The site considered here, on the preprotein translocase subunit SecB from Bacteroidaceae, posed a mixed chemical problem. A binder had to cover nonpolar side chains spread across helices and strands while accommodating the polar groups and exposed backbone around them. The binder was a nanobody of 126 residues, and both chains are numbered sequentially, without an antibody numbering scheme. All structures and binding outcomes were computed predictions, not measurements.

The target sequence was: MIAKESFLVLERFDILKSSCQCEFDDDQNVDLLDITQKYPVDIDFKIQTDNKGSFLIFVKVDINAGDKIKSGYSISAEGVGLFSLSQEAPQDKVQGYVNSGVNICITNLRAYINTMTSFYPLGRFSFHSIDMPALFKSKEEEMNSKG

The starting nanobody was: QVQLVESGGGSVQAGGSLRLSCAASGNTSSINQMGWFRQAPGKEREGVAALGTKNGRTYYADSVKGRFTVSLDNAKNTVYLQMNSLKPEDTALYYCAAHNINYGVDFGVEVLYQYWGQGTQVTVSA

This is the structural model for those sequences.
Amino acid sequence: MIAKESFLVLERFDILKSSCQCEFDDDQNVDLLDITQKYPVDIDFKIQTDNKGSFLIFVKVDINAGDKIKSGYSISAEGVGLFSLSQEAPQDKVQGYVNSGVNICITNLRAYINTMTSFYPLGRFSFHSIDMPALFKSKEEEMNSKG
Amino acid sequence: QVQLVESGGGSVQAGGSLRLSCAASGNTSSINQMGWFRQAPGKEREGVAALGTKNGRTYYADSVKGRFTVSLDNAKNTVYLQMNSLKPEDTALYYCAAHNINYGVDFGVEVLYQYWGQGTQVTVSA
């Protein structure tokens, strides 16, 4: 099957900030291959204009970060995708293109983290697939609250 | 399937006030954000102010913050832009726009606004 090009174009993706460190607890046995049960993963995003008719999707992933850090990796990474959407795109599908853009950015950030951790002593790490509908619903609830 | 109609434009001297209205009709319950854009002669269209129709949050460009106020009358499905302390640089064609993206976007992302009015002229003389 020959793929058709999307009306949504990723022009570039850049890493804005990243950090990775290994945290060790004296009494913990670390198994980094079982990552989804050991590390909390926090993801957020926002969408902004570039003031030129394109738009930017900022994505941040925090893994094993916050008040209680488990043994193993502690990772924070932040990236930005520059996107354009063709004026030929169907107006009733704009939500779907925005959702796709967010997922594209998360996937790029997952790949970056996987590559970056290959240089670290605990080895390659990749956070698990994300329930994208749940993420979008959580973002909707956040935007609809005052707090 | 949503129609937006602006009104309230006109001419005013610097320091004056105007109130723009944007009446929405059609499937208005699907709208999640309404906003105002403006285009001055020879310039690109820019976001001015926006309001989340479900959460009531308001957003303003730095150039108008403190002078402009956006508000919503849910009973009339009408968004207002109260413009005070007007300056000659506020002269532009003002557009009302709306989108139905569920989790919202920062205002000013023009390409993602699905519905647009035809615009109303605001002219501020020195």

Most initial contacts came from the binder's CDR3 loop. Its Y103 lay among target residues F45, V98, F136 and K139, its D106 paired with the backbone of strand residue I47, and its V109, V111 and L112 gathered around target F55. CDR2 reached the target's C-terminal end near M143. Each trial mutated the template, meaning the best design up to that point.

The first trial changed D to E at position 106, where the aspartate made that backbone hydrogen bond and rested against target Q48. With this mutation applied, binding was predicted to persist essentially unchanged, and the template was kept. Glutamate preserved the bond and touched both I47 and Q48, suggesting room for a slightly longer acidic side chain.

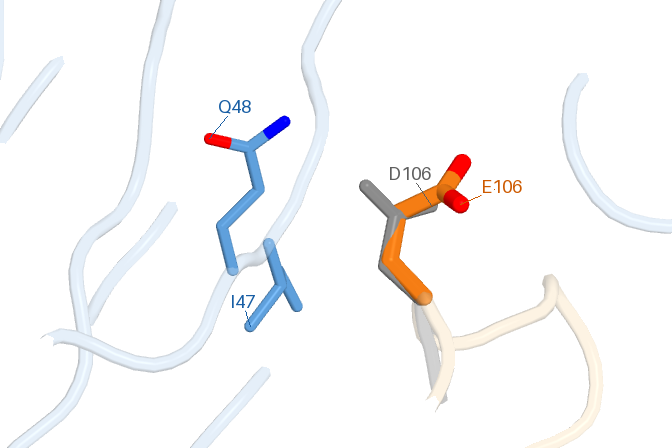
D to E at position 106 beside target I47 and Q48, with the old side chain in gray, the new one in orange and target residues in blue. Each close-up shows one of several predicted models, with close polar atoms joined by dashes; the text goes by what most predictions agree on, which may be fewer bonds.

Next came G to F at position 56, a CDR2 glycine that only grazed target K146. The mutation had little effect on predicted affinity and was not adopted. The phenylalanine found no lasting partner, so its ring probably buried little target surface.

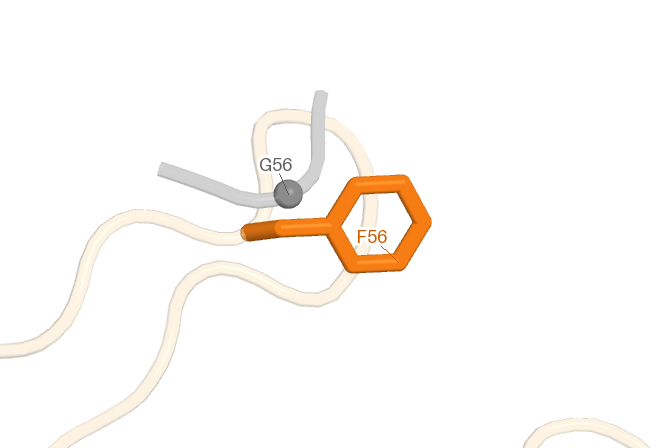
G to F at position 56, with no target residue near enough to draw.

The third trial made V to E at position 109, where valine nestled against target I47, Q48, T49 and F55. The variant's predicted affinity decreased, and valine stayed. The complex could not be modeled reliably, but placing a carboxylate against this partly nonpolar strand surface would plausibly cost hydration with little in return.

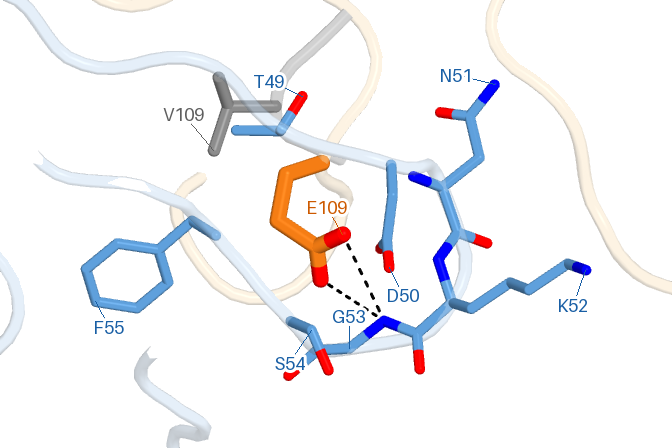
V to E at position 109, with target residues T49 through F55.

I to L at position 101 altered a CDR3 residue lying against target Q95. Modeling suggested that the binder retained about the same affinity, so the template stood. Leucine reached V94 as well as Q95, and this helix surface apparently accepted either aliphatic shape.

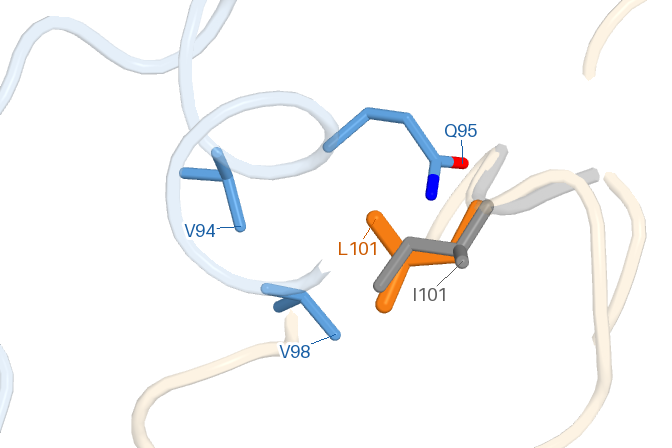
I to L at position 101, with target V94, Q95 and V98.

The fifth trial introduced L to Q at position 112, whose leucine sat among target F55, V94 and V98. The modeled complex seemed more loosely bound, and the mutation was discarded. No dependable binding geometry emerged. An amide probably suited this hydrophobic cluster poorly, since those side chains offer no ordinary hydrogen-bond partner to replace water.

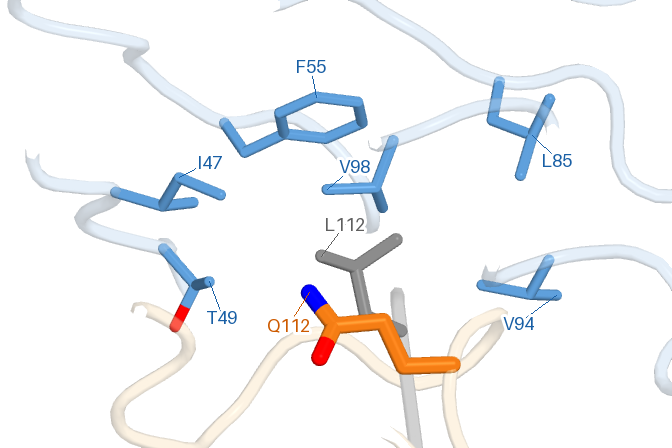
L to Q at position 112, with target residues including F55, V94 and V98.

N to S at position 100 shortened a CDR3 residue that had only marginal contact with target Q95. Predicted affinity went up, and the variant became the template. Serine was just as distant a partner for Q95, while contacts between binder R57 and target M143, and between binder Y103 and target N99, diminished. The contacts therefore did not explain the gain, which may have reflected the conformation of the loop.

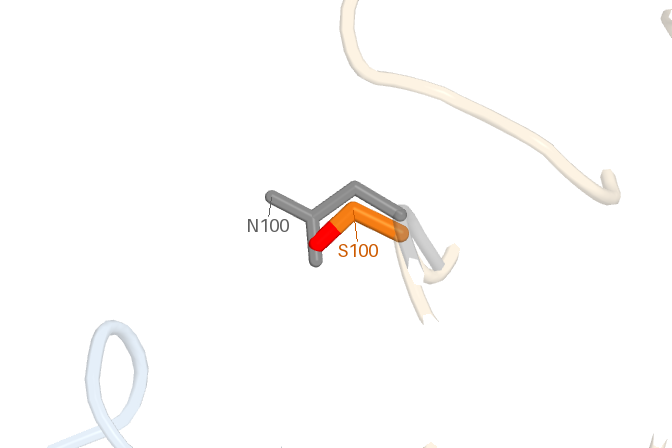
N to S at position 100, with no target residue within drawing range.

The seventh trial made R to N at position 57 in CDR2, where arginine now merely brushed target K146. Binding was expected to remain much the same, and arginine was kept. Asparagine made no consistent contact, implying that this position contributed little in the current template.

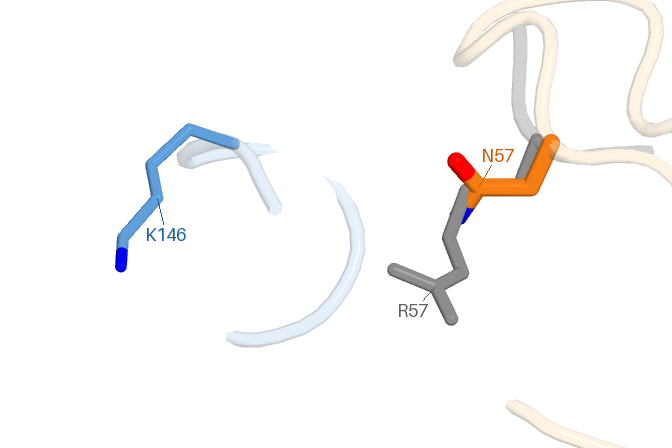
R to N at position 57, near target K146.

G to R at position 108 added a long, basic side chain where a CDR3 glycine had scarcely reached target T49. The mutation greatly boosted predicted affinity and was carried forward. Arginine lay against T49, and binder D106 now did so too, although binder I101 lost its contact with target Q95. Fuller coverage of the strand was a likely cause. The positive charge may also have helped near the acidic target D50 and binder D106, though no salt bridge to the target was seen.

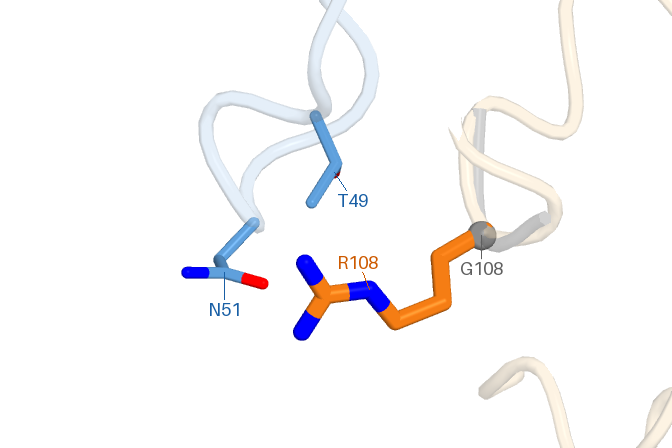
G to R at position 108, with target T49 and N51.

The ninth trial changed G to P at position 104, a CDR3 glycine in faint contact with target M143. The variant's predicted affinity increased, and it replaced the template. The proline ring settled against target E142 and M143, and binder I101 regained Q95. Proline probably supplied nonpolar surface against the helix while restricting a flexible backbone, which can lower the entropic cost of binding.

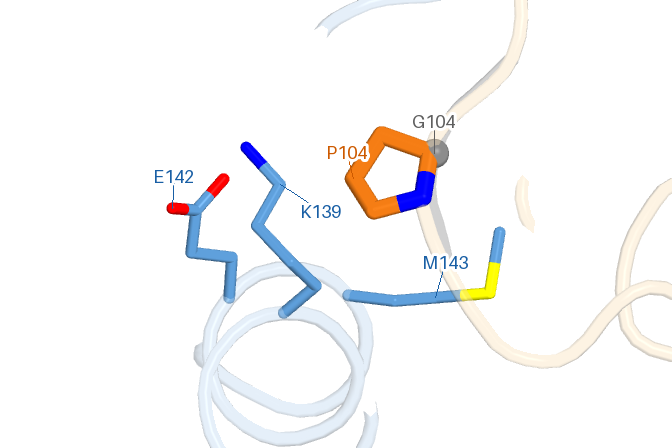
G to P at position 104, with target K139, E142 and M143.

D to H at position 106 replaced an aspartate that by now touched target Q48 and T49 and hydrogen-bonded to the backbone at both I47 and T49. Modeling suggested a large loss of affinity, and the template was retained. The variant could not be placed on the target with confidence. Because glutamate had been tolerated in the starting design, the loss of the carboxylate or the shape of the ring seemed a likelier cause than added length.

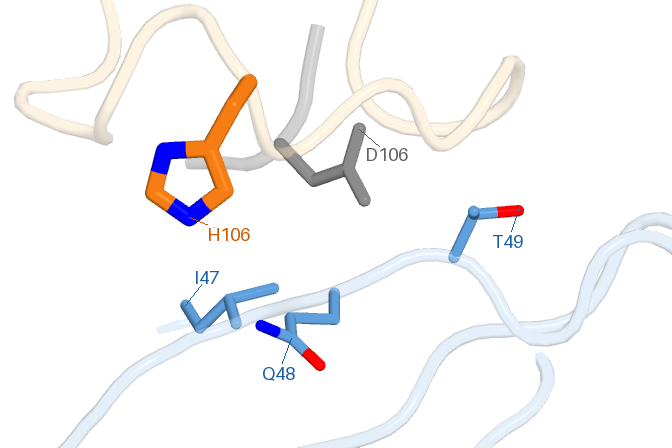
D to H at position 106, with the variant overlaid on the template's pose beside target I47, Q48 and T49.

The eleventh trial repeated R to N at position 57 in the newer template, where arginine skimmed target E142, S145, K146 and G147. The modeled complex seemed about as tightly bound, so the mutation was not taken up. This time asparagine contacted K146 and hydrogen-bonded to the backbone of G147. Such contacts at an exposed, presumably mobile chain end may be worth little more than the water they displace.

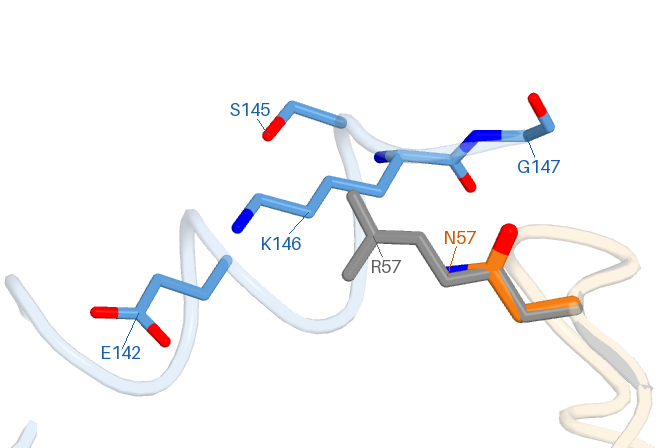
R to N at position 57, with target E142, S145, K146 and G147.

N to K at position 32 changed a CDR1 residue resting on target M143. Predicted affinity stayed about the same, and the template did not change. Lysine only approached target E140 and M143, forming no steady salt bridge, while binder N102 gained contact and a hydrogen bond with target Q95. These small changes may have offset each other.

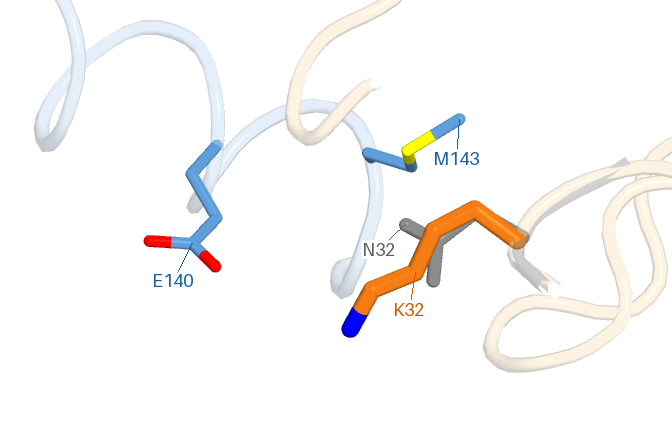
N to K at position 32, with target E140 and M143.

The thirteenth trial made D to L at position 106, again replacing the aspartate bound along target I47 to T49. Binding was predicted to weaken sharply, and aspartate stayed. No credible arrangement of the complex was obtained. Leucine resembles aspartate in shape but cannot accept a side-chain hydrogen bond, so the substitutions here together pointed to a preference for a carboxylate beside the strand.

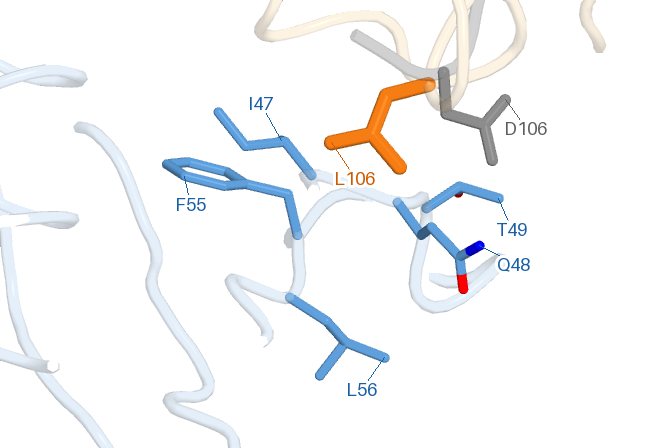
D to L at position 106, with the variant superimposed on the template's pose near target I47, Q48, T49 and F55.

V to Y at position 109 enlarged the side chain lying against target Q48, T49 and F55. The mutation severely compromised predicted affinity and was rejected. The binding mode was left uncertain, but the ring was probably too bulky to fit against the strand. Together with the glutamate result, this suggested a space suited to a small nonpolar residue.

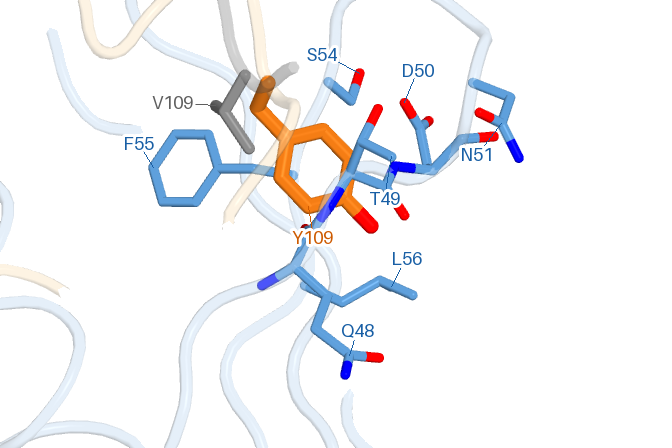
V to Y at position 109, with the variant set onto the template's pose near target Q48, T49, F55 and their neighbors.

The fifteenth trial introduced N to F at position 55 in CDR2, where asparagine touched target M143 and hydrogen-bonded to its backbone. The variant's predicted affinity decreased, and asparagine was kept. Phenylalanine lay against target N144 instead, and this contact apparently did not repay the lost hydrogen bond near the end of the helix.

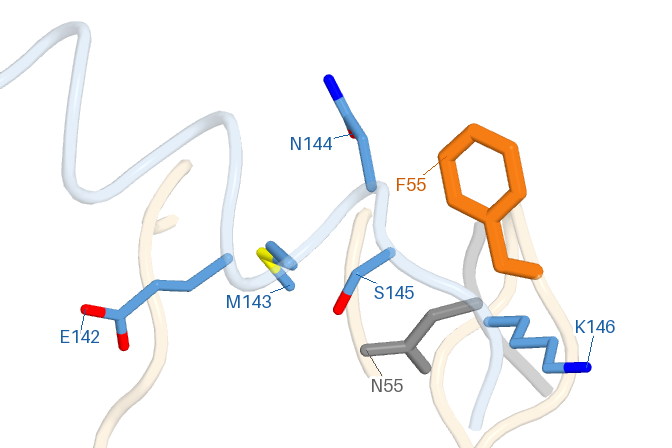
N to F at position 55, with target residues E142 through K146.

N to S at position 32 shortened the CDR1 side chain that met target M143. Modeling suggested that affinity was roughly retained, and the template stood. Serine hardly reached M143, while binder P104 picked up target K139. As with lysine, loosening this contact seemed to cost little.

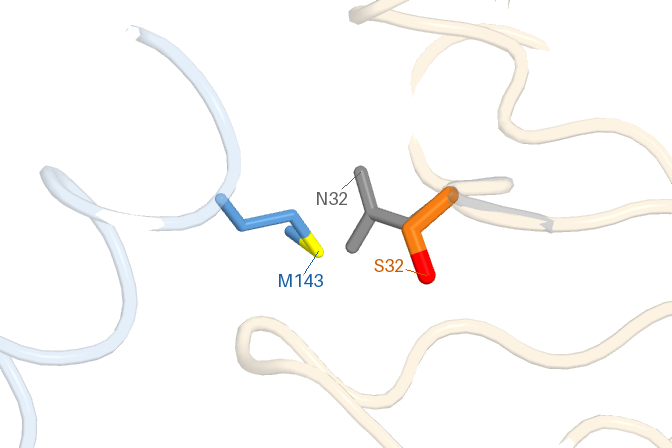
N to S at position 32, beside target M143.

The seventeenth trial changed V to L at position 111, where valine contacted target F55 and L85. The modeled complex seemed far more loosely bound, and the mutation was dropped. Leucine kept F55 but exchanged L85 for T49, S54 and L56. Elsewhere, binder N55 and N102 lost close contact with target M143 and E140 respectively, and binder Q114 lost a hydrogen bond to target Q91. Such distant losses suggested that the longer, differently branched side chain had shifted the whole binder.

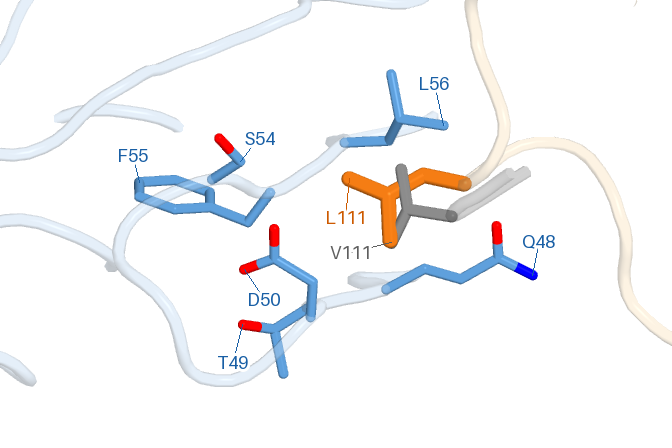
V to L at position 111, with the template overlaid on the variant's pose near target T49, S54, F55 and L56.

R to E at position 108 reversed the charge of the residue lying on target T49. Predicted affinity went down, and arginine remained. Glutamate still touched T49, but binder D106 lost its contact and hydrogen bond with that residue, and binder V111 lost target L85, although binder P104 gained target K139. Covering T49 thus did not appear to account for all of arginine's benefit. An additional negative charge may have disturbed the nearby D106.

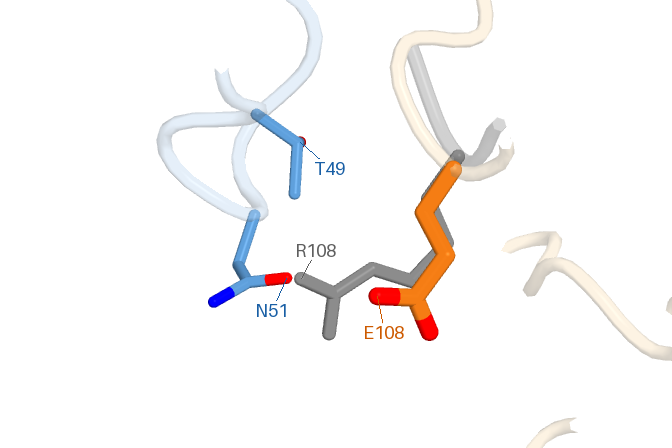
R to E at position 108, with target T49 and N51.

The best design overall was the template established in the ninth trial, carrying N to S at position 100, G to P at position 104 and G to R at position 108. It was predicted to bind far better than the starting nanobody, and its interface was modeled with confidence.

Its sequence was: QVQLVESGGGSVQAGGSLRLSCAASGNTSSINQMGWFRQAPGKEREGVAALGTKNGRTYYADSVKGRFTVSLDNAKNTVYLQMNSLKPEDTALYYCAAHSINYPVDFRVEVLYQYWGQGTQVTVSA

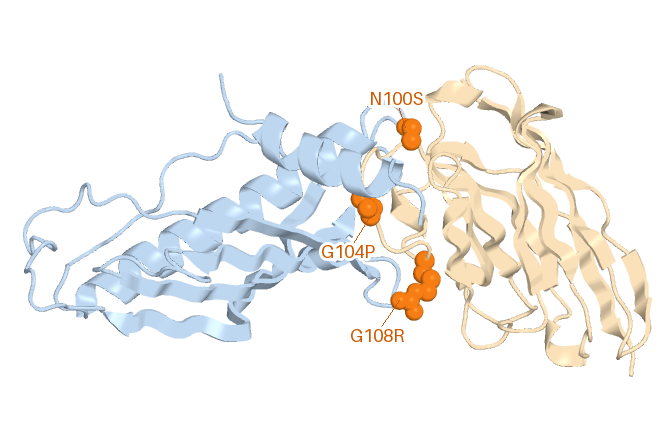
The final complex, with the target in pale blue, the binder in pale orange and the side chains that differ from the start as orange spheres.

The predictions favored a binder whose CDR3 fitted closely along the target's strands. This called for an acidic residue at binder position 106 beside target I47 to T49, arginine at 108 over T49, compact valines at 109 and 111 against F55, and a nonpolar leucine at 112 among F55, V94 and V98. On the helical side, they favored proline at 104 against target E142 and M143, a hydrogen-bonding asparagine at 55, and serine at 100 for reasons that remained unclear. Binder Y103, N102 and Q114 also made substantial contacts but were never varied, whereas positions 32, 56, 57 and 101 tolerated the substitutions tried without predicted gain. The changes to avoid were histidine or leucine at 106, a negative charge at 108 or 109, extra bulk at 109 or 111, a polar amide at 112 and an aromatic ring in place of the hydrogen bond at 55.